# Reading a Nanobody Interface: Edits Against a Phage Coil-Containing Protein

## The target and its site

The target was a coil-containing protein from an unclassified member of Caudoviricetes, the tailed bacteriophages; the sequence used may be a single domain of it. The binder was a nanobody, a single antibody domain that meets its target mainly through three loops, CDR1, CDR2 and CDR3. Every structure and every verdict on binding below came from computer prediction, not from a laboratory measurement.

Target sequence: MNVAEIINKVEMLEDGMKRTSNAITLGLVAGSPQHVIDGLLNDYKRYSAEYYRFMQTKVEIDNGLREVIQITWDGSFYRDVIQNRGTGEYHVSYTNNIKWAKVFTDEKELQTAIEHVKKENYEYKLLKKR

Starting nanobody: QVQLQESGGGLVQPGGSLRLSCAASGSSIEDYAVGWYRQAPGKQREPVAISALFDGTFYAEPVKGRFTISRDNAQNKVYLQMNSLKPEDTAVYYCWLMNLLLSRESWGQGTQVTVSS

Folding the sequences together gives this model.
């Protein structure tokens, strides 16, 4: 599971905990049958257990390297790299949408990506993504 | 292990207002669903208002628009603002909280609210 998938998983689990907590509270006020409340409590417990399991990794990501590469001349972002099968050469794919920008959490991956950008003769800057 | 203590009950005329307060000790309320139940003489205890663990608030139908629950996590207190009080709101009001992970409830000792001319 890559960094973006871990972040999305934690956010999904937080949303599941919020939705199930609200449903439990509504059911209590409305007098829902106990088996409905128990089912929701079990769902909440499952979301919470999975949230705890992944949260340590997300904290490490938030405290560590978390940067995007922006190209200075047009403001576009590094997205991924494509290898030409015939030549073995790498080409960088860029995006104007920061939501699709590659988020680097590993220094070696970041430096490799910078080398690819330099091969394409672009200037860049690094931005911290939250 | 959480201890709950209610205050703010009393005698009030119909149409009046009261603010109930619940002080919690032994644990932070931000980790719980919290709320108020009430019990009138000869009736079963019923929910009044509940503040969900994160941000939802939910009200029993007879009190919607008249009562407002709030919590102050920094002071570890829960409040119930009761407006436009009616004789049928006469009851003992109980502070309540629930640990959703353990499915465990805690109750206060109750505070009497009497709405009478």
């Amino acid at each position: 599971m890559n960094v973006a998938e871990i972040i999305n998983k934690v956010e999904m689990l937080e949303d599941g905990m919020k939705r199930t907590s609200n449903a439990i509270t509504l059911g209590l006020v409305a007098g829902s049958p106990q088996h409905v409340i128990d089912g929701l409590l079990n769902d909440y417990k499952r979301y919470s257990a999975e949230y705890y399991r992944f949260m340590q990794t997300k904290v490490e990501i938030d405290n560590g390297l978390r940067e995007v590469i922006q190209i200075t001349w047009d403001g576009s972002f590094y997205r991924d790299v494509i290898q030409n099968r015939g030549t073995g050469e790498y080409h960088v794919s860029y995006t104007n949408n920061i939501k699709w920008a590659k988020v680097f959490t590993d220094e070696k991956e970041l430096q490799t990506a910078i080398e690819h950008v330099k091969k394409e003769n672009y200037e860049y800057k690094l931005l911290k993504k939250r | 292990q959480v201890q709950l203590q209610e205050s703010g009950g009393g005698l009030v005329q119909p149409g009046g207002s009261l603010r109930l307060s619940c002080a919690a000790s032994g644990s932070s309320i931000e980790d719980y669903a919290v709320g108020w139940y009430r019990q009138a003489p000869g009736k079963q205890r019923e929910p009044v208002a509940i503040s969900a663990l994160f941000d939802g608030t939910f009200y029993a139908e007879p009190v919607k628009g008249r009562f407002t629950i709030s919590r102050d996590n920094a002071q570890n207190k829960v409040y119930l603002q009761m407006n436009s009080l009616k004789p049928e709101d006469t009851a003992v009001y109980y502070c309540w909280l629930m640990n959703l992970l353990l499915s465990r409830e805690s109750w206060g000792q109750g505070t009497q609210v009497t709405v009478s001319s």

Residues are numbered sequentially along each chain, so nanobody numbers may differ from standard antibody schemes.

The site lay on helices of the target and mixed two characters. Met17, Ile24, Leu26, Leu28, Val29 and Leu41 offered greasy surface. Around them sat polar or charged residues: Glu14, Lys18, Ser21, Asn22, Thr25, Lys45 and Ser48. Tyr44 could serve both ways, with an aromatic ring and a hydroxyl group.

In the starting model, the binder's CDR2 covered much of this surface. Its Ile50 and Phe58 lay against the region around Thr25 and Val29, Phe54 sat over Met17, Lys18 and Ser21, and Asp55 formed a salt bridge with Lys18. From CDR3, Leu100 reached Ser21, Ile24, Leu41 and Tyr44, Leu101 met Tyr44 and Lys45, Trp96 touched Leu28, and Met98 touched Leu41. The framework residue Pro47 rested on Val29.

Each round below tested one or more edits on the current lead, the best design up to that point. It is worth pausing after each edit to guess the result.

## CDR2 and the middle of CDR3

Round 1 combined three CDR2 edits: I50G, F54R and Y59I. The binder's Ile50 had contacted Thr25, Leu28 and Val29 on the target; Phe54 had covered Met17, Lys18 and Ser21; Tyr59 had only grazed Val29. The triple variant was predicted to show far poorer binding, and the lead stayed as it was. None of the three new residues could be placed reliably. One likely factor is that glycine has no side chain to replace isoleucine's greasy contacts, but the edits were not separated.

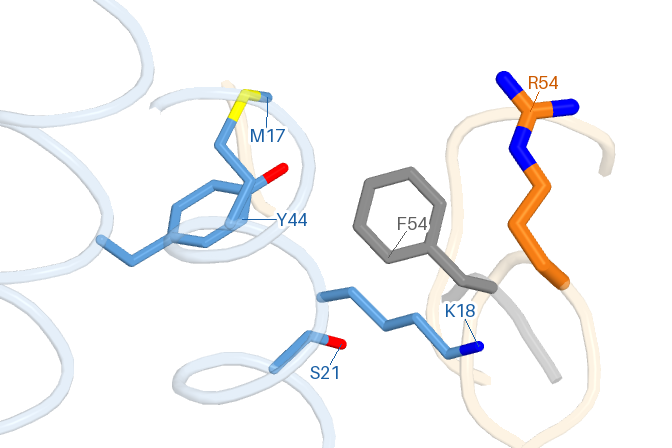
F54R laid onto the earlier design's pose, with the old side chain in gray, the new one in orange and target residues Met17, Lys18, Ser21 and Tyr44 in blue. In every panel, a dashed line is a polar contact in that particular model; the text counts only contacts that most of the models share.

Round 2 made a single edit in CDR3, L100S. Leu100 had lain against the target's Ser21, Ile24, Leu41 and Tyr44. With L100S in place, the binder was predicted to underperform the current lead by a wide margin, so the edit was dropped. The model gave no trustworthy position for Ser100. Serine is smaller and polar, so it probably could not replace leucine's contact with Ile24 and Leu41.

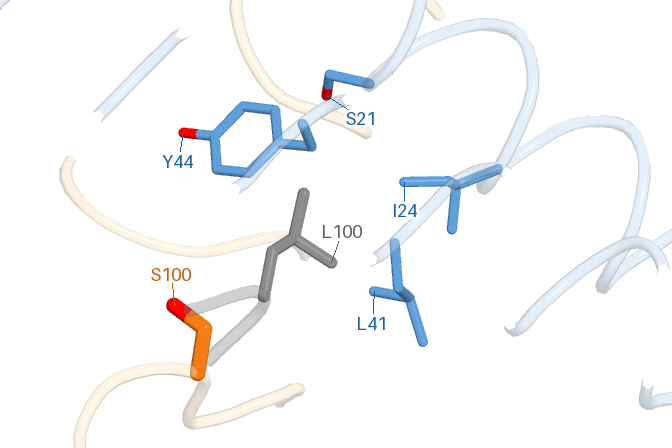
L100S laid onto the earlier design's pose, with target residues Ser21, Ile24, Leu41 and Tyr44.

Round 3 returned to CDR2 with F54L, F58L and Y59L. Phe54 had covered Met17, Lys18 and Ser21, Phe58 had touched Asn22, Thr25, Leu26 and Val29, and Tyr59 had brushed Val29. Assuming the binder acquired all three leucines, the complex was modelled as much less stable, and the lead was kept. The new side chains had no dependable placement. Leucine is greasy but lacks an aromatic ring, so the loss of ring surface may have mattered; this round could not say at which position.

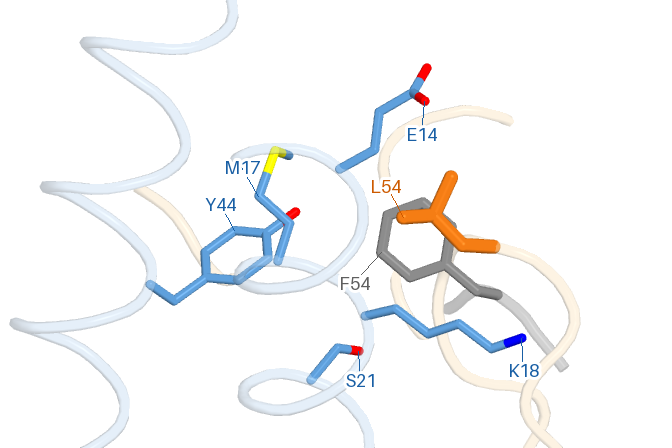
F54L, with target residues Glu14, Met17, Lys18, Ser21 and Tyr44.

Round 4 paired D55Q with G56S at the tip of CDR2. Asp55 had formed the salt bridge with the target's Lys18, while Gly56 had come only slightly near Asn22. The D55Q, G56S variant was predicted to show poorer binding, and it was not carried forward. Neither new residue was positioned with confidence. Glutamine has no charge and could not keep the salt bridge, but whether that caused the drop remained open.

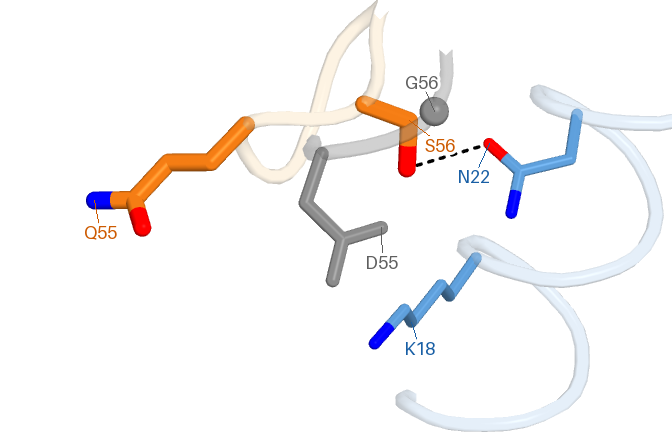
G56S and D55Q, with target residues Lys18 and Asn22.

Round 5 tested F58L alone. Phe58 had contacted the target's Asn22, Thr25, Leu26 and Val29. With F58L in place, the binder was predicted to fall far behind the current lead, which therefore remained unchanged. Leu58 could not be located reliably. Since this was the only edit, the result points to phenylalanine itself: its larger aromatic side chain probably covered this mixed patch better than leucine could.

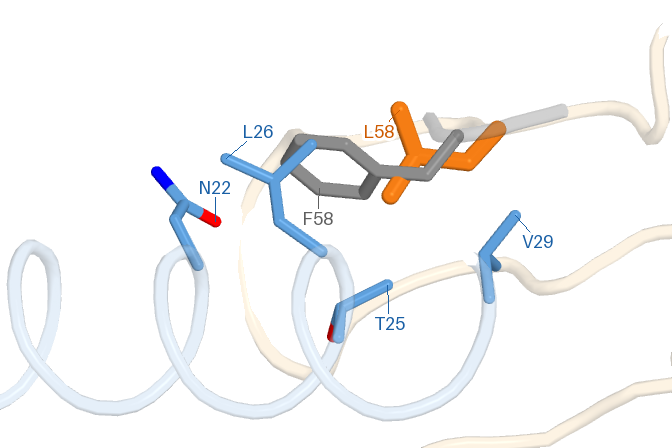
F58L, with target residues Asn22, Thr25, Leu26 and Val29.

## The end of CDR3 and the tip of CDR2

Round 6 moved to the far part of CDR3 with L101M. Leu101 had rested on the target's Tyr44 and Lys45. Assuming the binder acquired L101M, the complex was expected to be about as stable as before, so the lead was left unaltered. Met101 met the same two residues, Tyr44 and Lys45. Leucine and methionine are both greasy and similar in size, which probably explains why the exchange changed little.

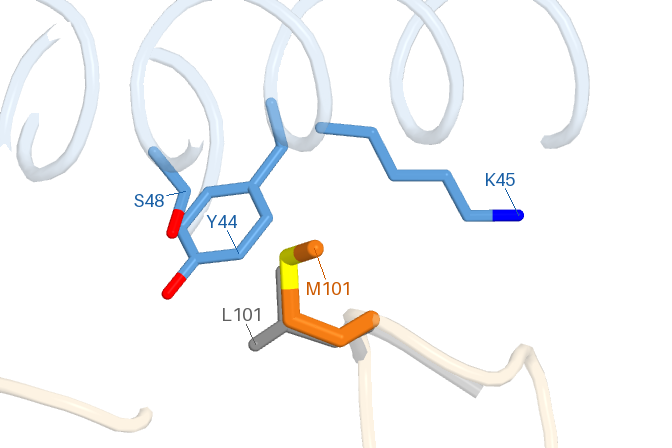
L101M, with target residues Tyr44, Lys45 and Ser48.

Round 7 combined L53I and D55G in CDR2. Leu53 had touched Tyr44, and its backbone had made a hydrogen bond to the target's Ser21; Asp55 had held the salt bridge with Lys18. The L53I, D55G variant was predicted to show better binding and became the current lead. Ile53 now made only slight contact with Ser21 and Tyr44, and Gly55 had no lasting contact with the target. The listed contacts do not explain the gain, though they suggest that the salt bridge was dispensable in this setting.

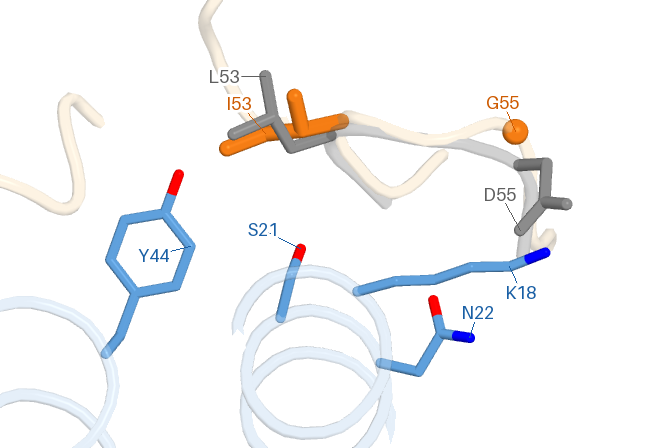
L53I and D55G, with target residues Lys18, Ser21, Asn22 and Tyr44.

Round 8 brought together F58L, Y59F and S103D. Phe58 had contacted Asn22, Thr25, Leu26 and Val29, Tyr59 had skimmed Val29, and Ser103 in CDR3 had hydrogen-bonded to the target's Lys45. With these three edits in place, the binder was predicted to underperform the current lead heavily, and none was kept. No new side chain had a settled position. F58L had been strongly unfavorable alone, so it probably contributed here; the effects of Y59F and S103D stayed hidden.

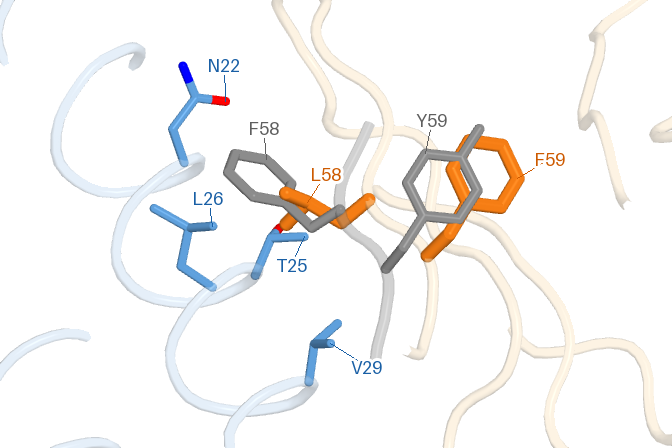
F58L and Y59F, with target residues Asn22, Thr25, Leu26 and Val29.

Round 9 tested G56D alone. Gly56 had only brushed the target's Asn22. Assuming the binder acquired G56D, the complex was predicted to be more stable, and this design became the new lead. Asp56 lay against Asn22 and formed a hydrogen bond with it. The likely reason is simple: aspartate supplied a polar side chain beside a polar target residue, where glycine had offered none.

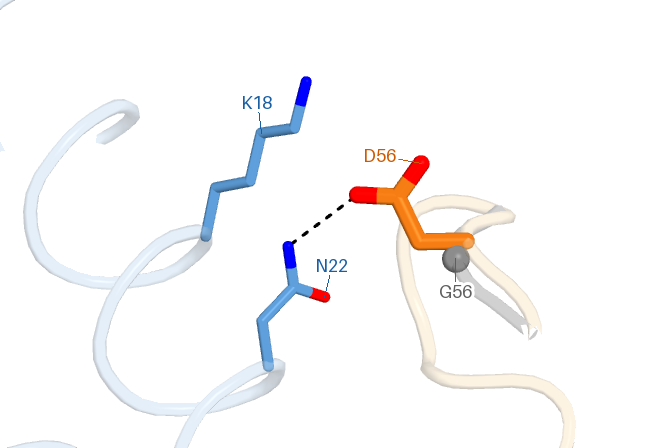
G56D, with target residues Lys18 and Asn22.

## CDR2 and CDR3 around Tyr44

Round 10 paired I53N in CDR2 with L101W in CDR3. Ile53 had rested on the target's Tyr44, and Leu101 had covered Tyr44 and Lys45. The I53N, L101W variant was predicted to show poorer binding, so the lead stood. Asn53 gained hydrogen bonds to Ser21 and Tyr44, while Trp101 touched Lys45, Ser48 and Ala49 but no longer Tyr44. Trp101's loss of Tyr44 may have cost something, but the round did not separate the two edits.

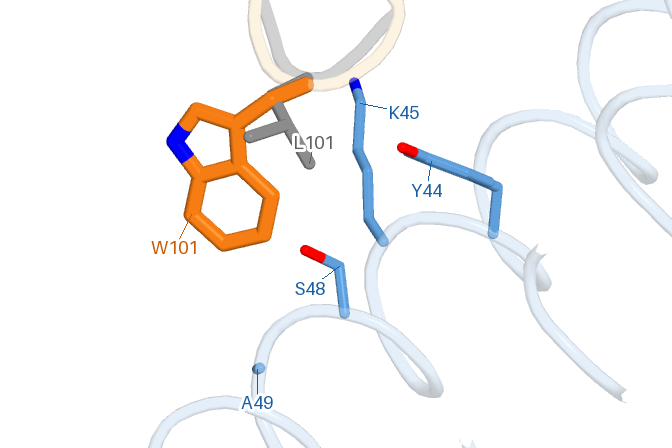
L101W, with target residues Tyr44, Lys45, Ser48 and Ala49.

Round 11 joined F54K and D56S. Phe54 had covered the target's Met17, Lys18 and Ser21, and Asp56 had made its hydrogen bond to Asn22. With F54K and D56S in place, the binder was predicted to trail the current lead by a large margin, and both were set aside. Neither replacement could be placed securely. Lysine at 54 would bring a positive charge toward the target's Lys18, a plausible source of repulsion, though D56S may also have contributed.

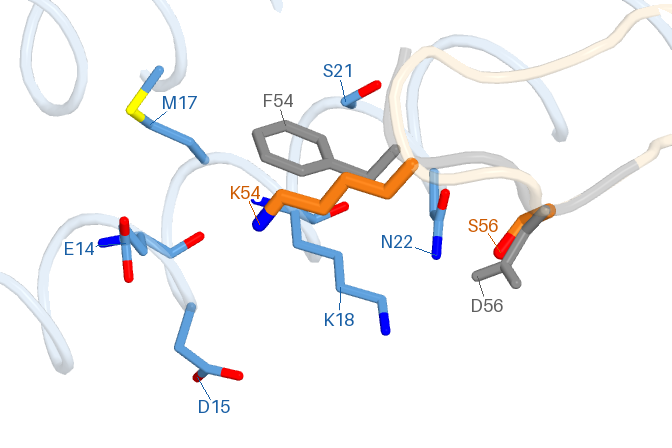
F54K and D56S laid onto the earlier design's pose, with target residues Glu14, Asp15, Met17, Lys18, Ser21 and Asn22.

Round 12 tested L100I alone. Leu100 had touched the target's Ser21, Ile24, Leu41 and Tyr44. Assuming the binder acquired L100I, the complex was modelled as less stable, and leucine was retained. Ile100 still met Ile24, Leu41 and Tyr44 but lost Ser21. The two side chains are equally greasy but differently branched, so shape may have been the issue.

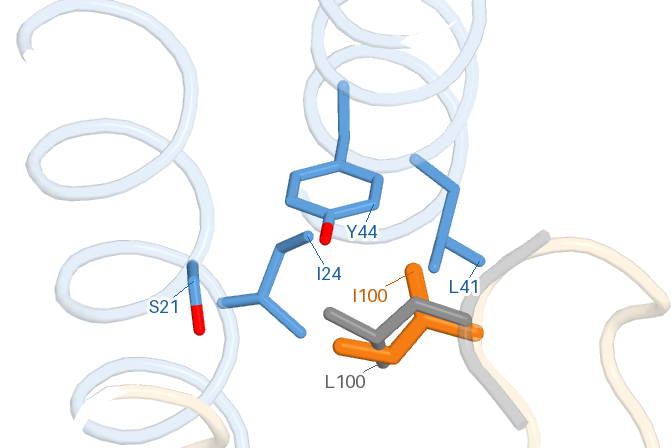
L100I, with target residues Ser21, Ile24, Leu41 and Tyr44.

## Where CDR1 meets CDR3

Round 13 combined Y32H and A33L in CDR1 with L100I in CDR3. Tyr32 and Ala33 had made no steady contact with the target; Leu100 had touched Ser21, Ile24, Leu41 and Tyr44. The triple variant was predicted to show better binding and became the current lead. His32 still had no steady contact. Leu33 came lightly against Ser21, Ile24, Thr25 and Leu28, while Ile100 met Leu41, Tyr44 and Lys45. Elsewhere, Ala52 gained contact with Asn22 and the backbone of Ile53 a hydrogen bond to Ser21, while Phe54 lost Ser21 and Met98 lost Leu41. Leu33's added greasy surface may have helped, but credit belongs to the set.

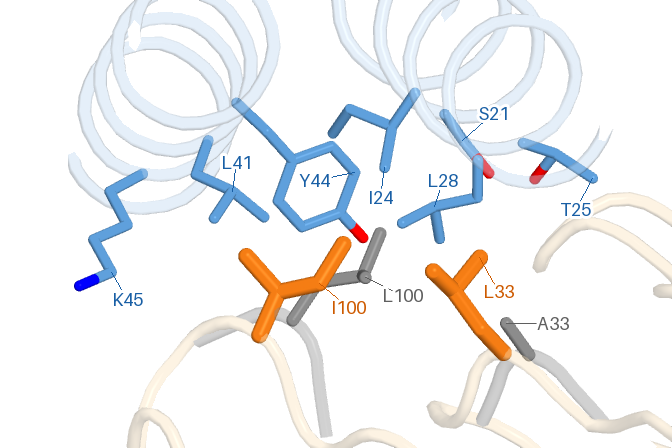
L100I and A33L, with target residues Ser21, Ile24, Thr25, Leu28, Leu41, Tyr44 and Lys45.

Round 14 tested F54D with S103Q. Phe54 now covered the target's Glu14, Met17 and Lys18, and Ser103 hydrogen-bonded to Lys45. With both edits in place, the binder was predicted to perform far worse than the current lead, which was kept. Asp54 formed a salt bridge with Lys18 and a hydrogen bond to Asn22 but lost Glu14 and Met17. Gln103 touched Leu41 instead of bonding to Lys45, and Ile100 exchanged Lys45 for Ile24. The new polar contacts evidently did not make up for the losses in the model; the small, charged aspartate probably could not replace phenylalanine's greasy surface.

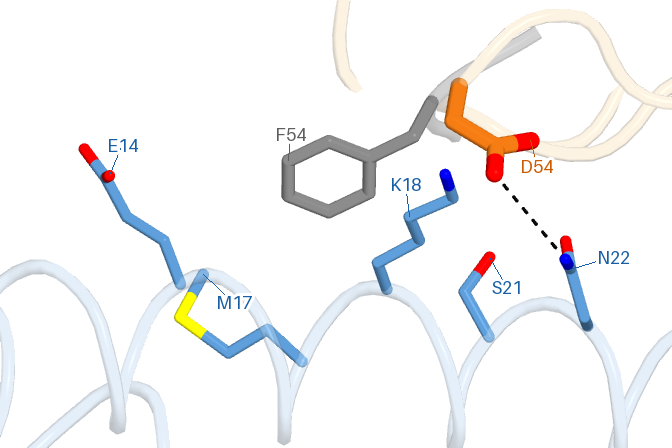
F54D, with target residues Glu14, Met17, Lys18, Ser21 and Asn22.

Round 15 applied L33A, D56G and I100L. Leu33 had made light contact with Ser21, Ile24, Thr25 and Leu28, Asp56 had bonded to Asn22, and Ile100 had touched Leu41, Tyr44 and Lys45. Assuming the binder acquired these edits, the complex was expected to be much less stable, and the lead was unchanged. Ala33 had no steady contact, Gly56 barely reached Asn22, and Leu100 returned to Ser21, Ile24, Leu41 and Tyr44. Phe54 regained Ser21 and Met98 regained Leu41, but Ile53 lost Tyr44. Losing aspartate's hydrogen bond was one likely cost among several.

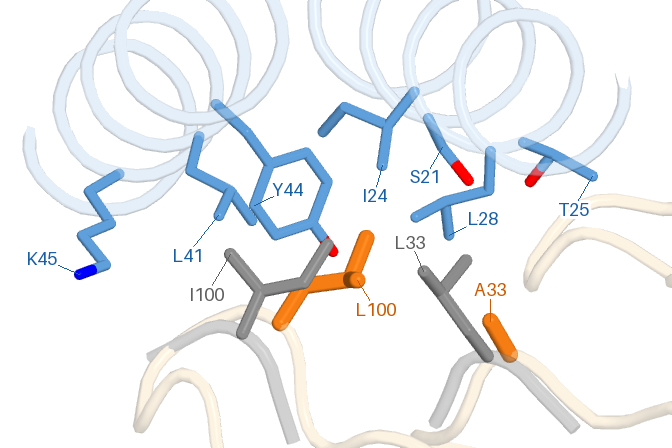
I100L and L33A, with target residues Ser21, Ile24, Thr25, Leu28, Leu41, Tyr44 and Lys45.

Round 16 made L33A and I100L while leaving Asp56 in place. The old residues were the same Leu33, with its light contacts, and Ile100, resting on Leu41, Tyr44 and Lys45. The L33A, I100L variant was predicted to show poorer binding, and the lead was retained. Ala33 only grazed Thr25. Leu100 again met Ser21, Ile24, Leu41 and Tyr44, and Phe54 and Met98 regained Ser21 and Leu41. In exchange, Ala52 lost Asn22 and Ile53 lost its backbone hydrogen bond to Ser21. Alanine's smaller greasy surface may have contributed.

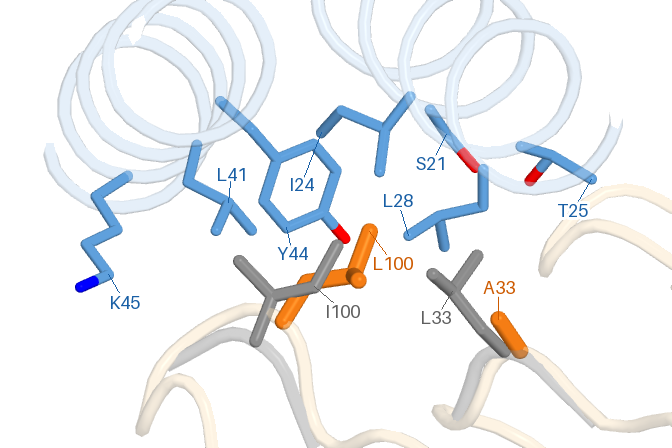
I100L and L33A, with target residues Ser21, Ile24, Thr25, Leu28, Leu41, Tyr44 and Lys45.

Round 17 tested L33W alone. Leu33 had lightly touched the target's Ser21, Ile24, Thr25 and Leu28. With L33W in place, the binder was predicted to underperform the current lead by a wide margin, and leucine stayed. Trp33 had no reliable position. Tryptophan is much larger than leucine, so crowding is a reasonable suspicion, not an observed clash.

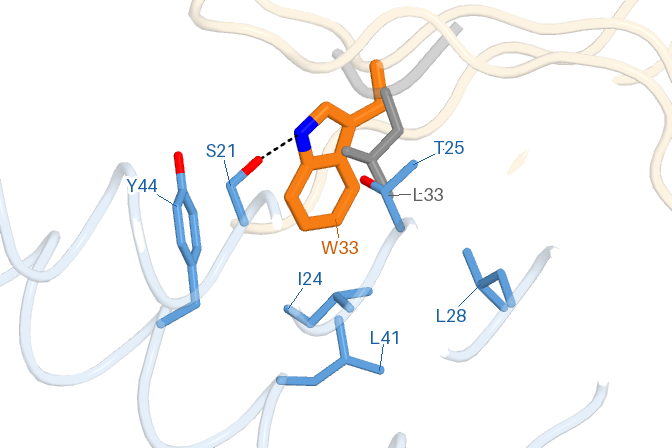
L33W, with target residues Ser21, Ile24, Thr25, Leu28, Leu41 and Tyr44.

## The final interface and what the target wants

The best design overall was the lead set in round 13. It carried Y32H, A33L, L53I, D55G, G56D and L100I relative to the start, and was predicted to bind far better, with moderate confidence in its modelled interface.

Final nanobody: QVQLQESGGGLVQPGGSLRLSCAASGSSIEDHLVGWYRQAPGKQREPVAISAIFGDTFYAEPVKGRFTISRDNAQNKVYLQMNSLKPEDTAVYYCWLMNILLSRESWGQGTQVTVSS

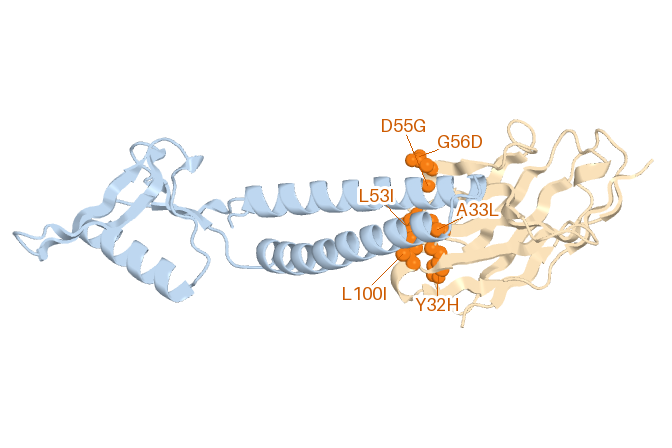
The whole final complex, with the target in pale blue, the binder in pale orange and the side chains that differ from the start as orange spheres.

The predictions favor a largely greasy binder surface with a few well-placed polar contacts. Phenylalanine at 58 has the clearest support, since leucine alone was strongly unfavorable. Phenylalanine at 54 also looks valuable: arginine, leucine, lysine and aspartate all appeared in much weaker variants, though always beside other edits. Ile50 remains a sensible greasy contact, but was tested only in company.

At position 56, aspartate is favored over glycine for its hydrogen bond to Asn22. The salt bridge from Asp55 to Lys18 appears dispensable, since glycine there was part of an improved pair.

Position 100 wants a greasy side chain, and serine is best avoided. The choice between leucine and isoleucine depends on the surroundings: isoleucine was worse alone but formed part of the better set with His32 and Leu33. At 33, leucine is favored within that set, while tryptophan is to be avoided. At 101, leucine and methionine look interchangeable. Keeping Ser103, with its hydrogen bond to Lys45, is the cautious choice, since its replacements were never tested alone.

The broader lesson is to keep the greasy contacts, add polar groups where they meet a polar partner, and test neighboring positions together as well as singly.